# Swapping side chains on a minibinder for glycerophosphodiester phosphodiesterase

The target was glycerophosphodiester phosphodiesterase from Micrococcales, possibly a single domain of it.

Target sequence: MTQFIAHRGASATYPEHTRAAYVEALAQGADGLECDVQLTADGEVVLWHDAILDRTSDASGPLHALSLAELRALDVWSWRSTAAAPASHGAQDAQVLTLAEPVALAVGAGRPVTLVVELKHPSPAGHGLEDAVLAMFSAKPGVGQPSIFSLNASGAFDDKPANVLGFTAGGVK

Starting binder sequence: MEEEYAEIIDPYNPEAEKGLIVVIKYKTDEPLSLEEAKELVRRLAKKLKEILEDPEVKGKLTIIVRLRFPKEDAPEIEKEL

A model of the two together, with the target as the first chain:
């Protein structure tokens, strides 16, 4: 069965990797959410595609040099949107996310939603990137949040010799 | 500027019918060499086993790891699981 995976959220409609983009993707009936992850200077797993800040924010320079708090102070909306952030989405819908947010959205969707997490390598932290991502899925005695669950899992190999197969869709259906 | 796209995902584990399905894509500029892939799979398999054999996690999460390497290397890489 073919699944529609919203690449960085509904990124044709809203700026990539924002809560607005992911909420819209789910509203459009996406079967999955996709995100790119990197580590901040202080070790938080943040949603960010490029190695640098320049394309998707009001800042420049390397992503990994900033803490999460510094990244959350950036304007990650204006580079993409032809309008100001909609009032109905609020400021939290237009800010930098950690991986915790798409996990929470996928868990809370009320239907099966696949979460695709792309590890952006090479990472300055080396294996620290996947260690941080996997730590999010370890069982933890609850603080009442979120989202790390009991599992029965499998690992899979992608056996393509040169390229990852994908489809391009003009929107999520 | 890249557009939204759909990707075919086949979570090949029918035992994970409920709960969250997470696909971790290990993306690199070039395919992994045989030695790199074997080391990575050995390390990931150990970590995943620790996570997934935890009774509090069982039955609620499926993790699928997608690696990029030459197809002819797959049998040797699978030995690390």
């Amino acid at each position: 069965m073919t699944q529609f995976i919203a690449h960085r959220g509904a990124s044709a409609t809203y700026p990539e990797h924002t809560r607005a983009a992911y909420v819209e993707a789910l509203a459009q009936g996406a079967d999955g959410l996709e995100c790119d992850v990197q580590l901040t200077a202080d070790g938080e797993v943040v949603l960010w595609h490029d190695a640098i800040l320049d394309r998707t924010s009001d800042a420049s320079g390397p992503l990994h040099a900033l803490s999460l708090a510094e990244l959350r102070a950036l304007d990650v909306w204006s580079w993409r949107s032809t309008a100001a952030a909609p009032a109905s989405h609020g400021a939290q819908d237009a800010q930098v996310l950690t991986l915790a947010e798409p996990v929470a959205l996928a868990v809370g969707a009320g239907r099966p939603v696949t979460l695709v997490v792309e590890l952006k390598h090479p990472s300055p932290a080396g294996h620290g990137l996947e260690d941080a991502v996997l730590a999010m899925f370890s069982a933890k005695p609850g603080v009442g949040q979120p989202s790390i669950f009991s599992l029965n899992a499998s690992g899979a190999f992608d056996d393509k010799p040169a390229n990852v197969l994908g489809f391009t869709a003009g929107g999520v259906k | 500027m890249e557009e939204e796209y759909a990707e075919i995902i086949d979570p090949y584990n029918p035992e994970a019918e409920k709960g969250l399905i997470v696909v971790i894509k290990y993306k690199t500029d070039e395919p992994l060499s045989l030695e790199e892939a074997k080391e990575l799979v050995r390390r990931l398999a150990k970590k995943l086993k620790e996570i997934l054999e935890d009774p509090e996690v069982k039955g609620k999460l499926t993790i699928i790891v997608r690696l990029r390497f030459p197809k002819e290397d797959a049998p040797e890489i699978e030995k690390e699981l």

All structures here were predicted, and every verdict on binding was computed from them rather than measured.

Step 1. The swap V65L, in the binder's third strand, left the modelled interface about level with that of the template, the best design so far and at this point the starting binder. Neither valine nor the longer leucine kept a steady contact with the target. The pose shifted, bringing binder Leu44 against target Glu130 and drawing binder Val57 away from target Ala139. The template was kept.

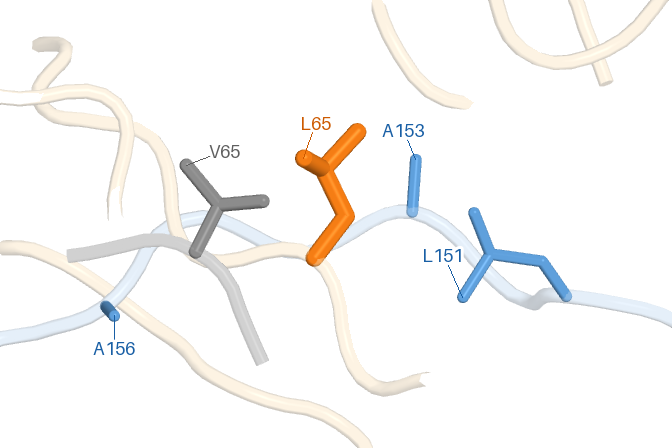
V65L near target Leu151, Ala153 and Ala156, with the old side chain in gray, the new one in orange and target residues in blue. Here and below, any dashes link polar atoms that lie close in one sampled model; the description keeps to bonds found in a majority of the models.

Step 2. With L52F, in the first helix, the modelled interface was essentially unchanged. Binder Leu52 had rested on target Leu151, whereas the phenylalanine met target Ala169 in a shifted pose. Binder Ile51 gained target Phe137, and binder Val57 lost target Ala139. One hydrophobic contact seems to have been traded for another, and the swap was not adopted.

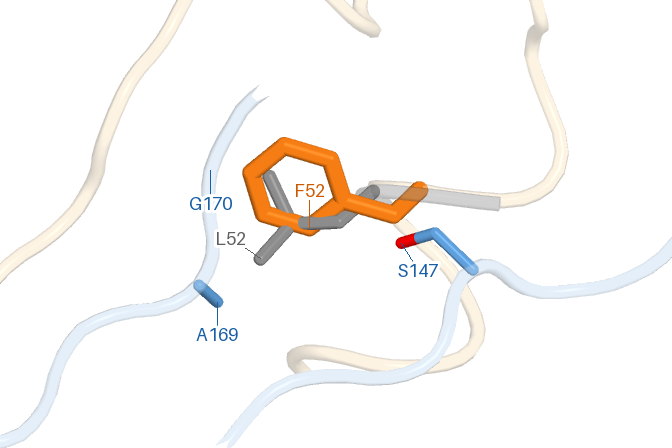
L52F with target Ser147, Ala169 and Gly170, the old binder overlaid on the new pose.

Step 3. K27R, in the second strand, made no real difference to the modelled interface. Binder Lys27 had lain against target Glu118 and formed backbone hydrogen bonds with target Leu119 and His121. Arginine preserved all of this and added a salt bridge to Glu118. As the pose moved, however, binder Lys47 lost its bridge to target Asp131 and binder Val57 left target Phe149, which may have cancelled the gain. The template stood.

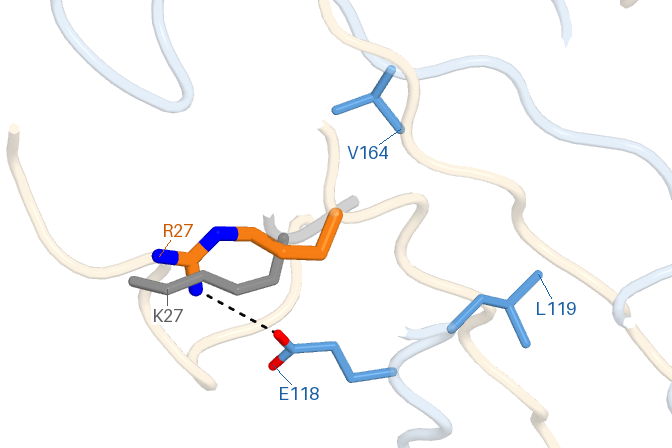
K27R beside target Glu118, Leu119 and Val164.

Step 4. L61V and V65I were made together in the third strand, and the modelled interface held roughly steady. Binder Leu61 had packed against target Phe137, with a backbone hydrogen bond to target Ser150. The shorter valine only grazed target Phe137 and Ile148. In the shifted pose, binder Ile65 reached target Leu165 and binder Ile63 met Phe137, while binder Arg43 lost its salt bridge to target Glu130. Packing appeared to be redistributed, and neither swap was retained.

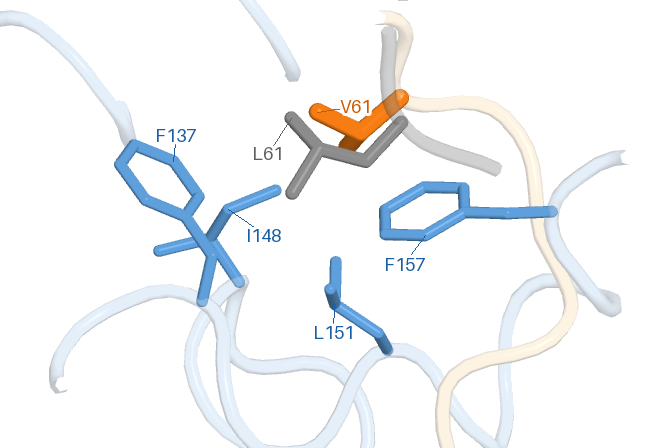
L61V among target Phe137, Ile148, Leu151 and Phe157, the old binder overlaid on the new pose.

Step 5. Under F69R and K71S, the modelled interface deteriorated. Binder Phe69, in a loop, had packed against target Phe157, and binder Lys71, in the second helix, had just brushed target Asp159. The variant could not be placed reliably, so its contacts were unknown. Exchanging an aromatic ring for a charged side chain may have cost hydrophobic packing, but the two swaps could not be judged separately. Both were discarded.

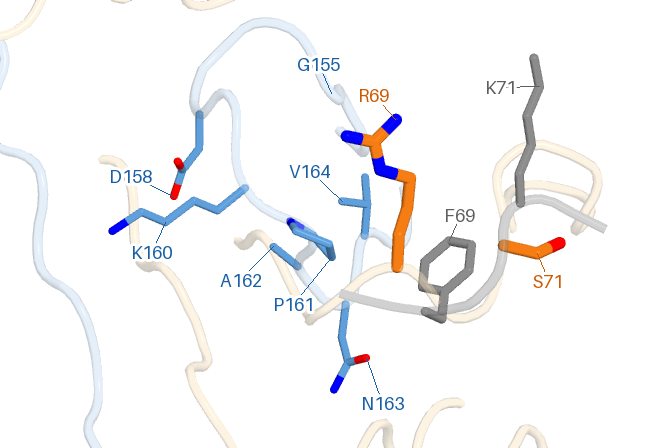
F69R and K71S near target Asp158, Lys160, Pro161 and Val164.

Step 6. The pair K47E and F69G made the modelled interface deteriorate sharply. Binder Lys47, in the first helix, had formed a salt bridge with target Asp131 and leaned on target Leu134. Glutamate would set a negative charge beside that aspartate, while glycine would remove the ring that had met target Phe157. Either could have done harm, and no trustworthy pose emerged to distinguish them. The template remained.

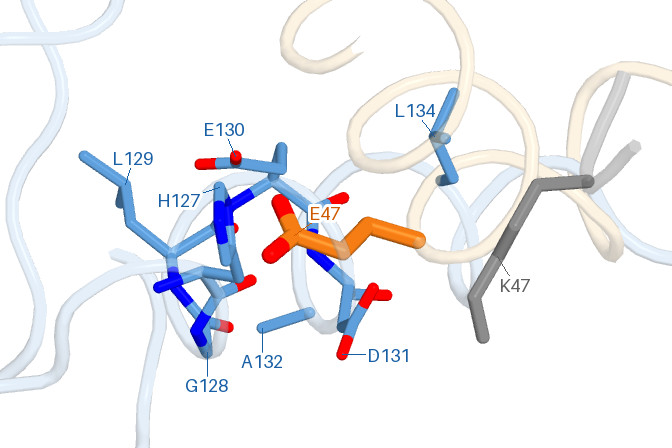
K47E near target Glu130, Asp131 and Leu134, the variant overlaid on the earlier pose.

Step 7. K58L, a single swap in a loop, caused a large deterioration of the modelled interface. Binder Lys58 had made no lasting contact with the target, and the leucine variant had no dependable pose. The contacts did not explain this result, though it showed that a residue could matter without steadily touching the target. Lysine stayed.

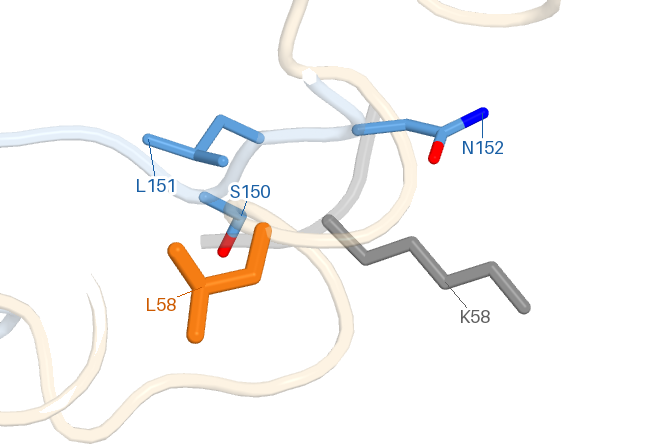
K58L near target Ser150, Leu151 and Asn152, the variant overlaid on the earlier pose.

Step 8. When E2F was combined with F69N, the modelled interface deteriorated greatly. Binder Glu2, near the N-terminus, had no stable target partner. Asparagine, being small and polar, would be a poor substitute for binder Phe69 against target Phe157. The complex was too uncertain to confirm that reading, and the new phenylalanine might also have contributed. Neither swap was kept.

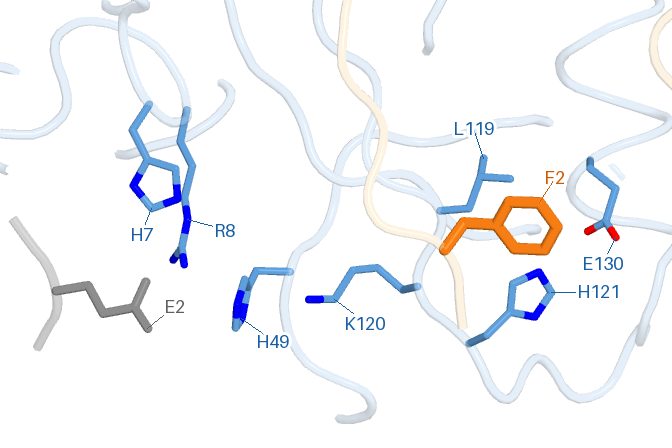
E2F with target His7, Arg8, His49 and His121, the variant overlaid on the earlier pose.

Step 9. L61I came with L81F, and the modelled interface deteriorated. Binder Leu61 had contacted target Phe137 and Ser150, while the C-terminal binder Leu81 had no steady partner. No reliable pose was found for the variant. Isoleucine branches closer to the backbone than leucine, but so does valine, which had been tolerated at position 61 in step 4, so branching alone was not a sufficient explanation. The template was unchanged.

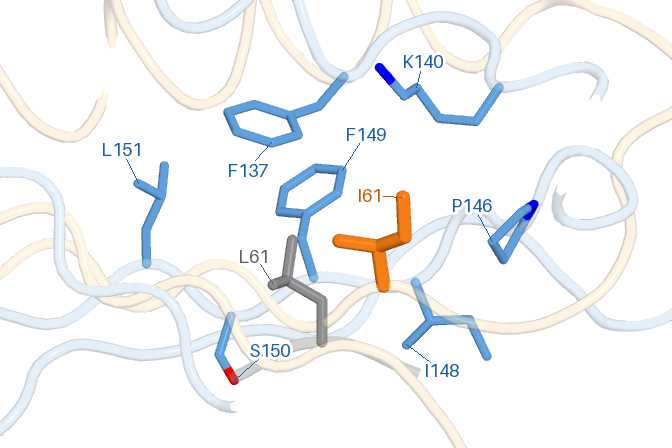
L61I among target Phe137, Ile148, Phe149, Ser150 and Leu151.

Step 10. After I51E and L81V, the modelled interface deteriorated severely. Binder Ile51, in the first helix, had sat against target Leu134. Burying a carboxylate against leucine is generally costly, which made I51E a plausible cause. Still, the variant's placement was uncertain, and both variants that altered binder Leu81 had fared poorly, so L81V could not be cleared. Both swaps were dropped.

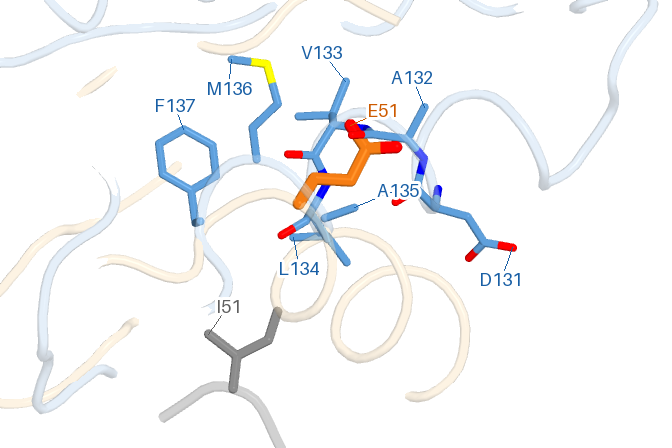
I51E near target Asp131, Leu134 and Phe137, the variant overlaid on the earlier pose.

Step 11. Y26E together with F69W brought a steep deterioration in the modelled interface, and the template was retained. Binder Tyr26, in the second strand, had packed against target Leu119, His121 and Glu130. Glutamate would remove its ring and bring like charges together at Glu130. Tryptophan would keep position 69 aromatic but add bulk beside target Phe157. No credible pose was available to test either idea. Every variant lacking binder Phe69 had done badly, though always with a second swap present.

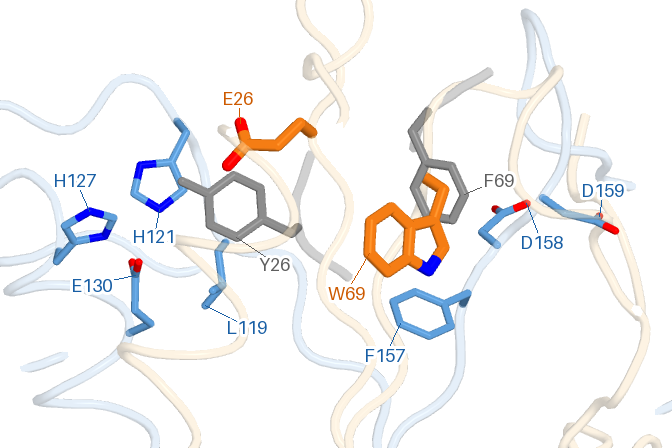
Y26E and F69W with target Leu119, His121, Glu130 and Phe157, the variant overlaid on the earlier pose.

Step 12. With I24L in the second strand and T62A in the third, the modelled interface improved. Binder Ile24 had packed against target Leu119, whereas leucine reached target Val117 and Leu134. Binder Thr62 had skimmed target Leu151, and alanine made no steady contact. The pose shifted, giving binder Asp54 a salt bridge to target Lys140 and bringing binder Ile51 and Glu56 against target Ser138 and Ala139, respectively. Binder Arg43 lost its bridge to target Glu130, and binder Val57 left Ala139. Leucine may have fitted better between the target's strand and helix, but the credit belonged to the pair. This variant became the template.

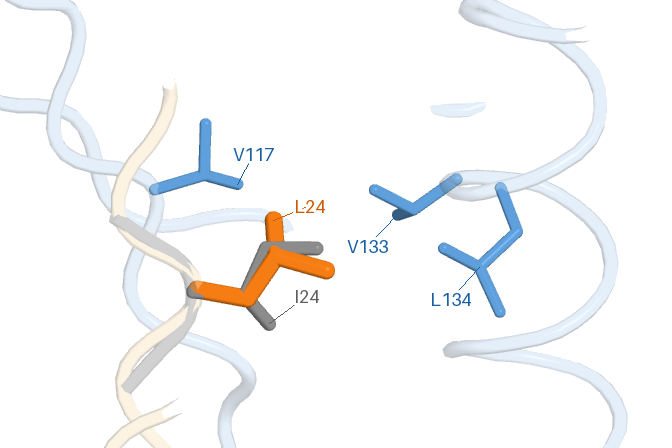
I24L with target Val117, Val133 and Leu134, the old binder overlaid on the new pose.

Step 13. E17P and R66D were added to the new template, and the modelled interface deteriorated. Binder Glu17, in a loop, had lightly touched target Pro112, and proline did not hold that contact. Position 66, in the third strand, had no regular partner before or after. The binder took up a different pose. A stiffer loop or the charge reversal might have been responsible, but the local contacts offered little explanation. The pair was set aside.

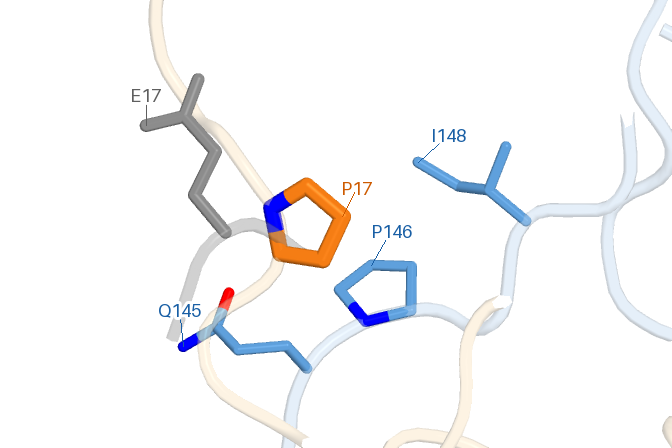
E17P near target Gln145, Pro146 and Ile148, the old binder overlaid on the new pose.

Step 14. The modelled interface improved under L44F, a single swap in the first helix. Binder Leu44 had only just reached target Leu134, while phenylalanine packed against both Leu134 and Glu130 on the target's helix. The larger ring probably filled space that leucine had left open. Binder Val57, Leu61 and Ile63 also gained contacts with target Ala139, Phe149 and Phe137, respectively, although binder Tyr26 gave up target Leu119 and Glu130. L44F joined I24L and T62A in the template.

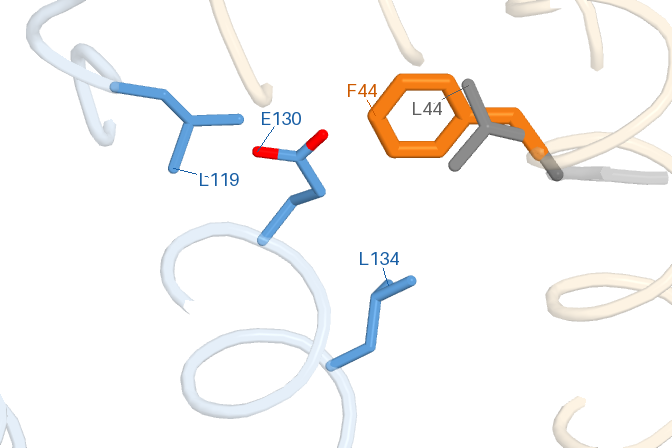
L44F beside target Leu119, Glu130 and Leu134.

Step 15. L52A led the modelled interface to deteriorate. In this template binder Leu52 had no steady target contact, and neither did alanine. Yet the pose shifted and binder Asp54 lost its salt bridge to target Lys140, while binder Val57 and Lys60 came away from target Ala139 and Phe157. Leucine may have supported the adjoining binder loop that carried all three residues. It was left in place.

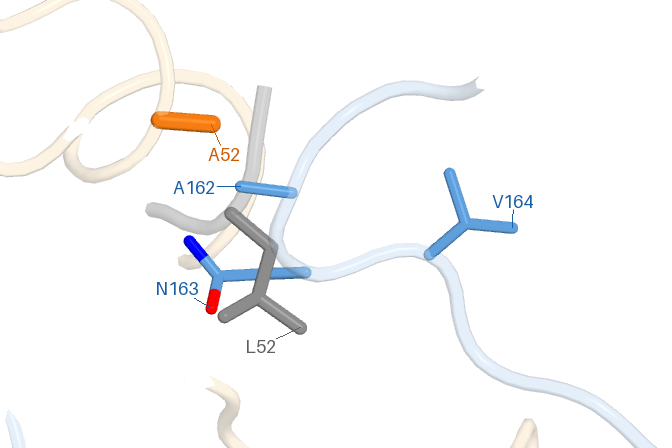
L52A near target Ala162, Asn163 and Val164.

Step 16. On combining L52F with P70E, the modelled interface deteriorated markedly. Neither binder Leu52 nor the loop residue Pro70 had been in steady contact with the target, and the variant gave no convincing pose. Removing proline may have loosened the loop. L52F had been neutral in step 2, but on an earlier template, so it could not be assumed harmless here. Neither swap went forward.

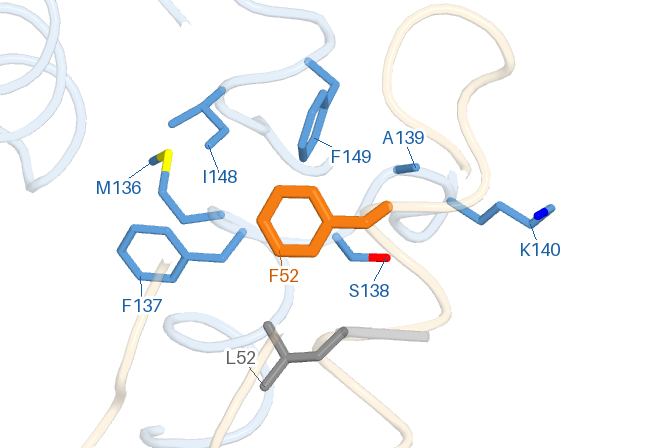
L52F near target Phe137, Ala139, Ile148 and Phe149, the variant overlaid on the earlier pose.

Step 17. E78L, in the second helix, made the modelled interface deteriorate. Binder Glu78 had lain against target Phe167, and leucine, despite being more hydrophobic, made no lasting contact. In the shifted pose, binder Phe44 and Val65 met Phe167 and binder Ile8 lost it. Binder Leu61 gained target Ile148, but binder Asp54 and Lys60 parted from target Lys140 and Phe157. The losses apparently outweighed the gains, and glutamate was kept.

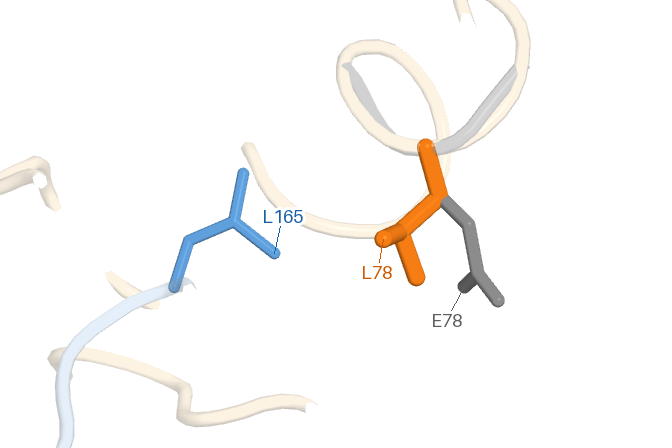
E78L near target Leu165, the old binder overlaid on the new pose.

Step 18. With Y26I and L52F, the modelled interface deteriorated heavily. Binder Tyr26 had packed against target His121, whereas isoleucine met target Leu119 and Glu130. Binder Phe52 reached target Leu151. The pose moved, and binder Leu24 exchanged target Leu134 for Val133. Binder Thr28 and Leu40 picked up target His121 and His127, while binder Val57 and Lys60 lost target Ala139 and Phe157. New contacts evidently did not guarantee a better fit, although neither swap could be blamed alone. The template was kept.

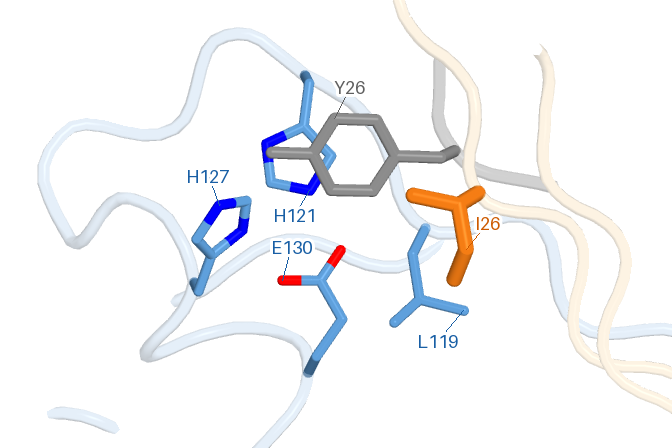
Y26I among target Leu119, His121, His127 and Glu130.

The best design overall came from step 14 and carried I24L, L44F and T62A. Its modelled interface was confidently predicted and much improved over that of the starting binder.

Final binder sequence: MEEEYAEIIDPYNPEAEKGLIVVLKYKTDEPLSLEEAKELVRRFAKKLKEILEDPEVKGKLAIIVRLRFPKEDAPEIEKEL

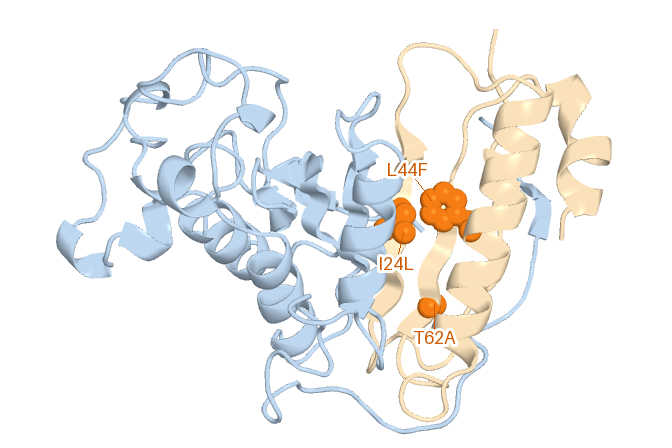
The whole final complex, with the target in pale blue, the binder in pale orange and the side chains that differ from the start as orange spheres.

The predictions favored a binder built around strand pairing. Binder Ile21, Val23, Lys25 and Lys27 made backbone hydrogen bonds along target Leu115 to His121, with Lys25 supplying a positive charge for target Glu118. Binder Tyr5, Glu7 and Ile9 paired with a second stretch, target Gly166 to Gly170.

Beside the main pairing, the models favored hydrophobic side chains over target Leu134 and Phe137. Phenylalanine at binder position 44 was the only swap to bring an improvement by itself, and leucine at 24 was favored in company with alanine at 62. Binder Ile51 and the nonpolar stem of Lys47 also covered Leu134, while binder Val22, Leu61 and Ile63 covered Phe137. At the edges, complementary charges placed binder Arg43 against target Asp131 and binder Asp54 against target Lys140.

The predictions argued against shrinking binder Leu52 or putting leucine in place of binder Lys58 or Glu78. Less firmly, because the swaps came in pairs, they disfavored acidic residues at binder positions 26, 47 and 51, near the target's partly acidic, partly hydrophobic helix, and the replacement of binder Tyr26, Phe69 or Leu81.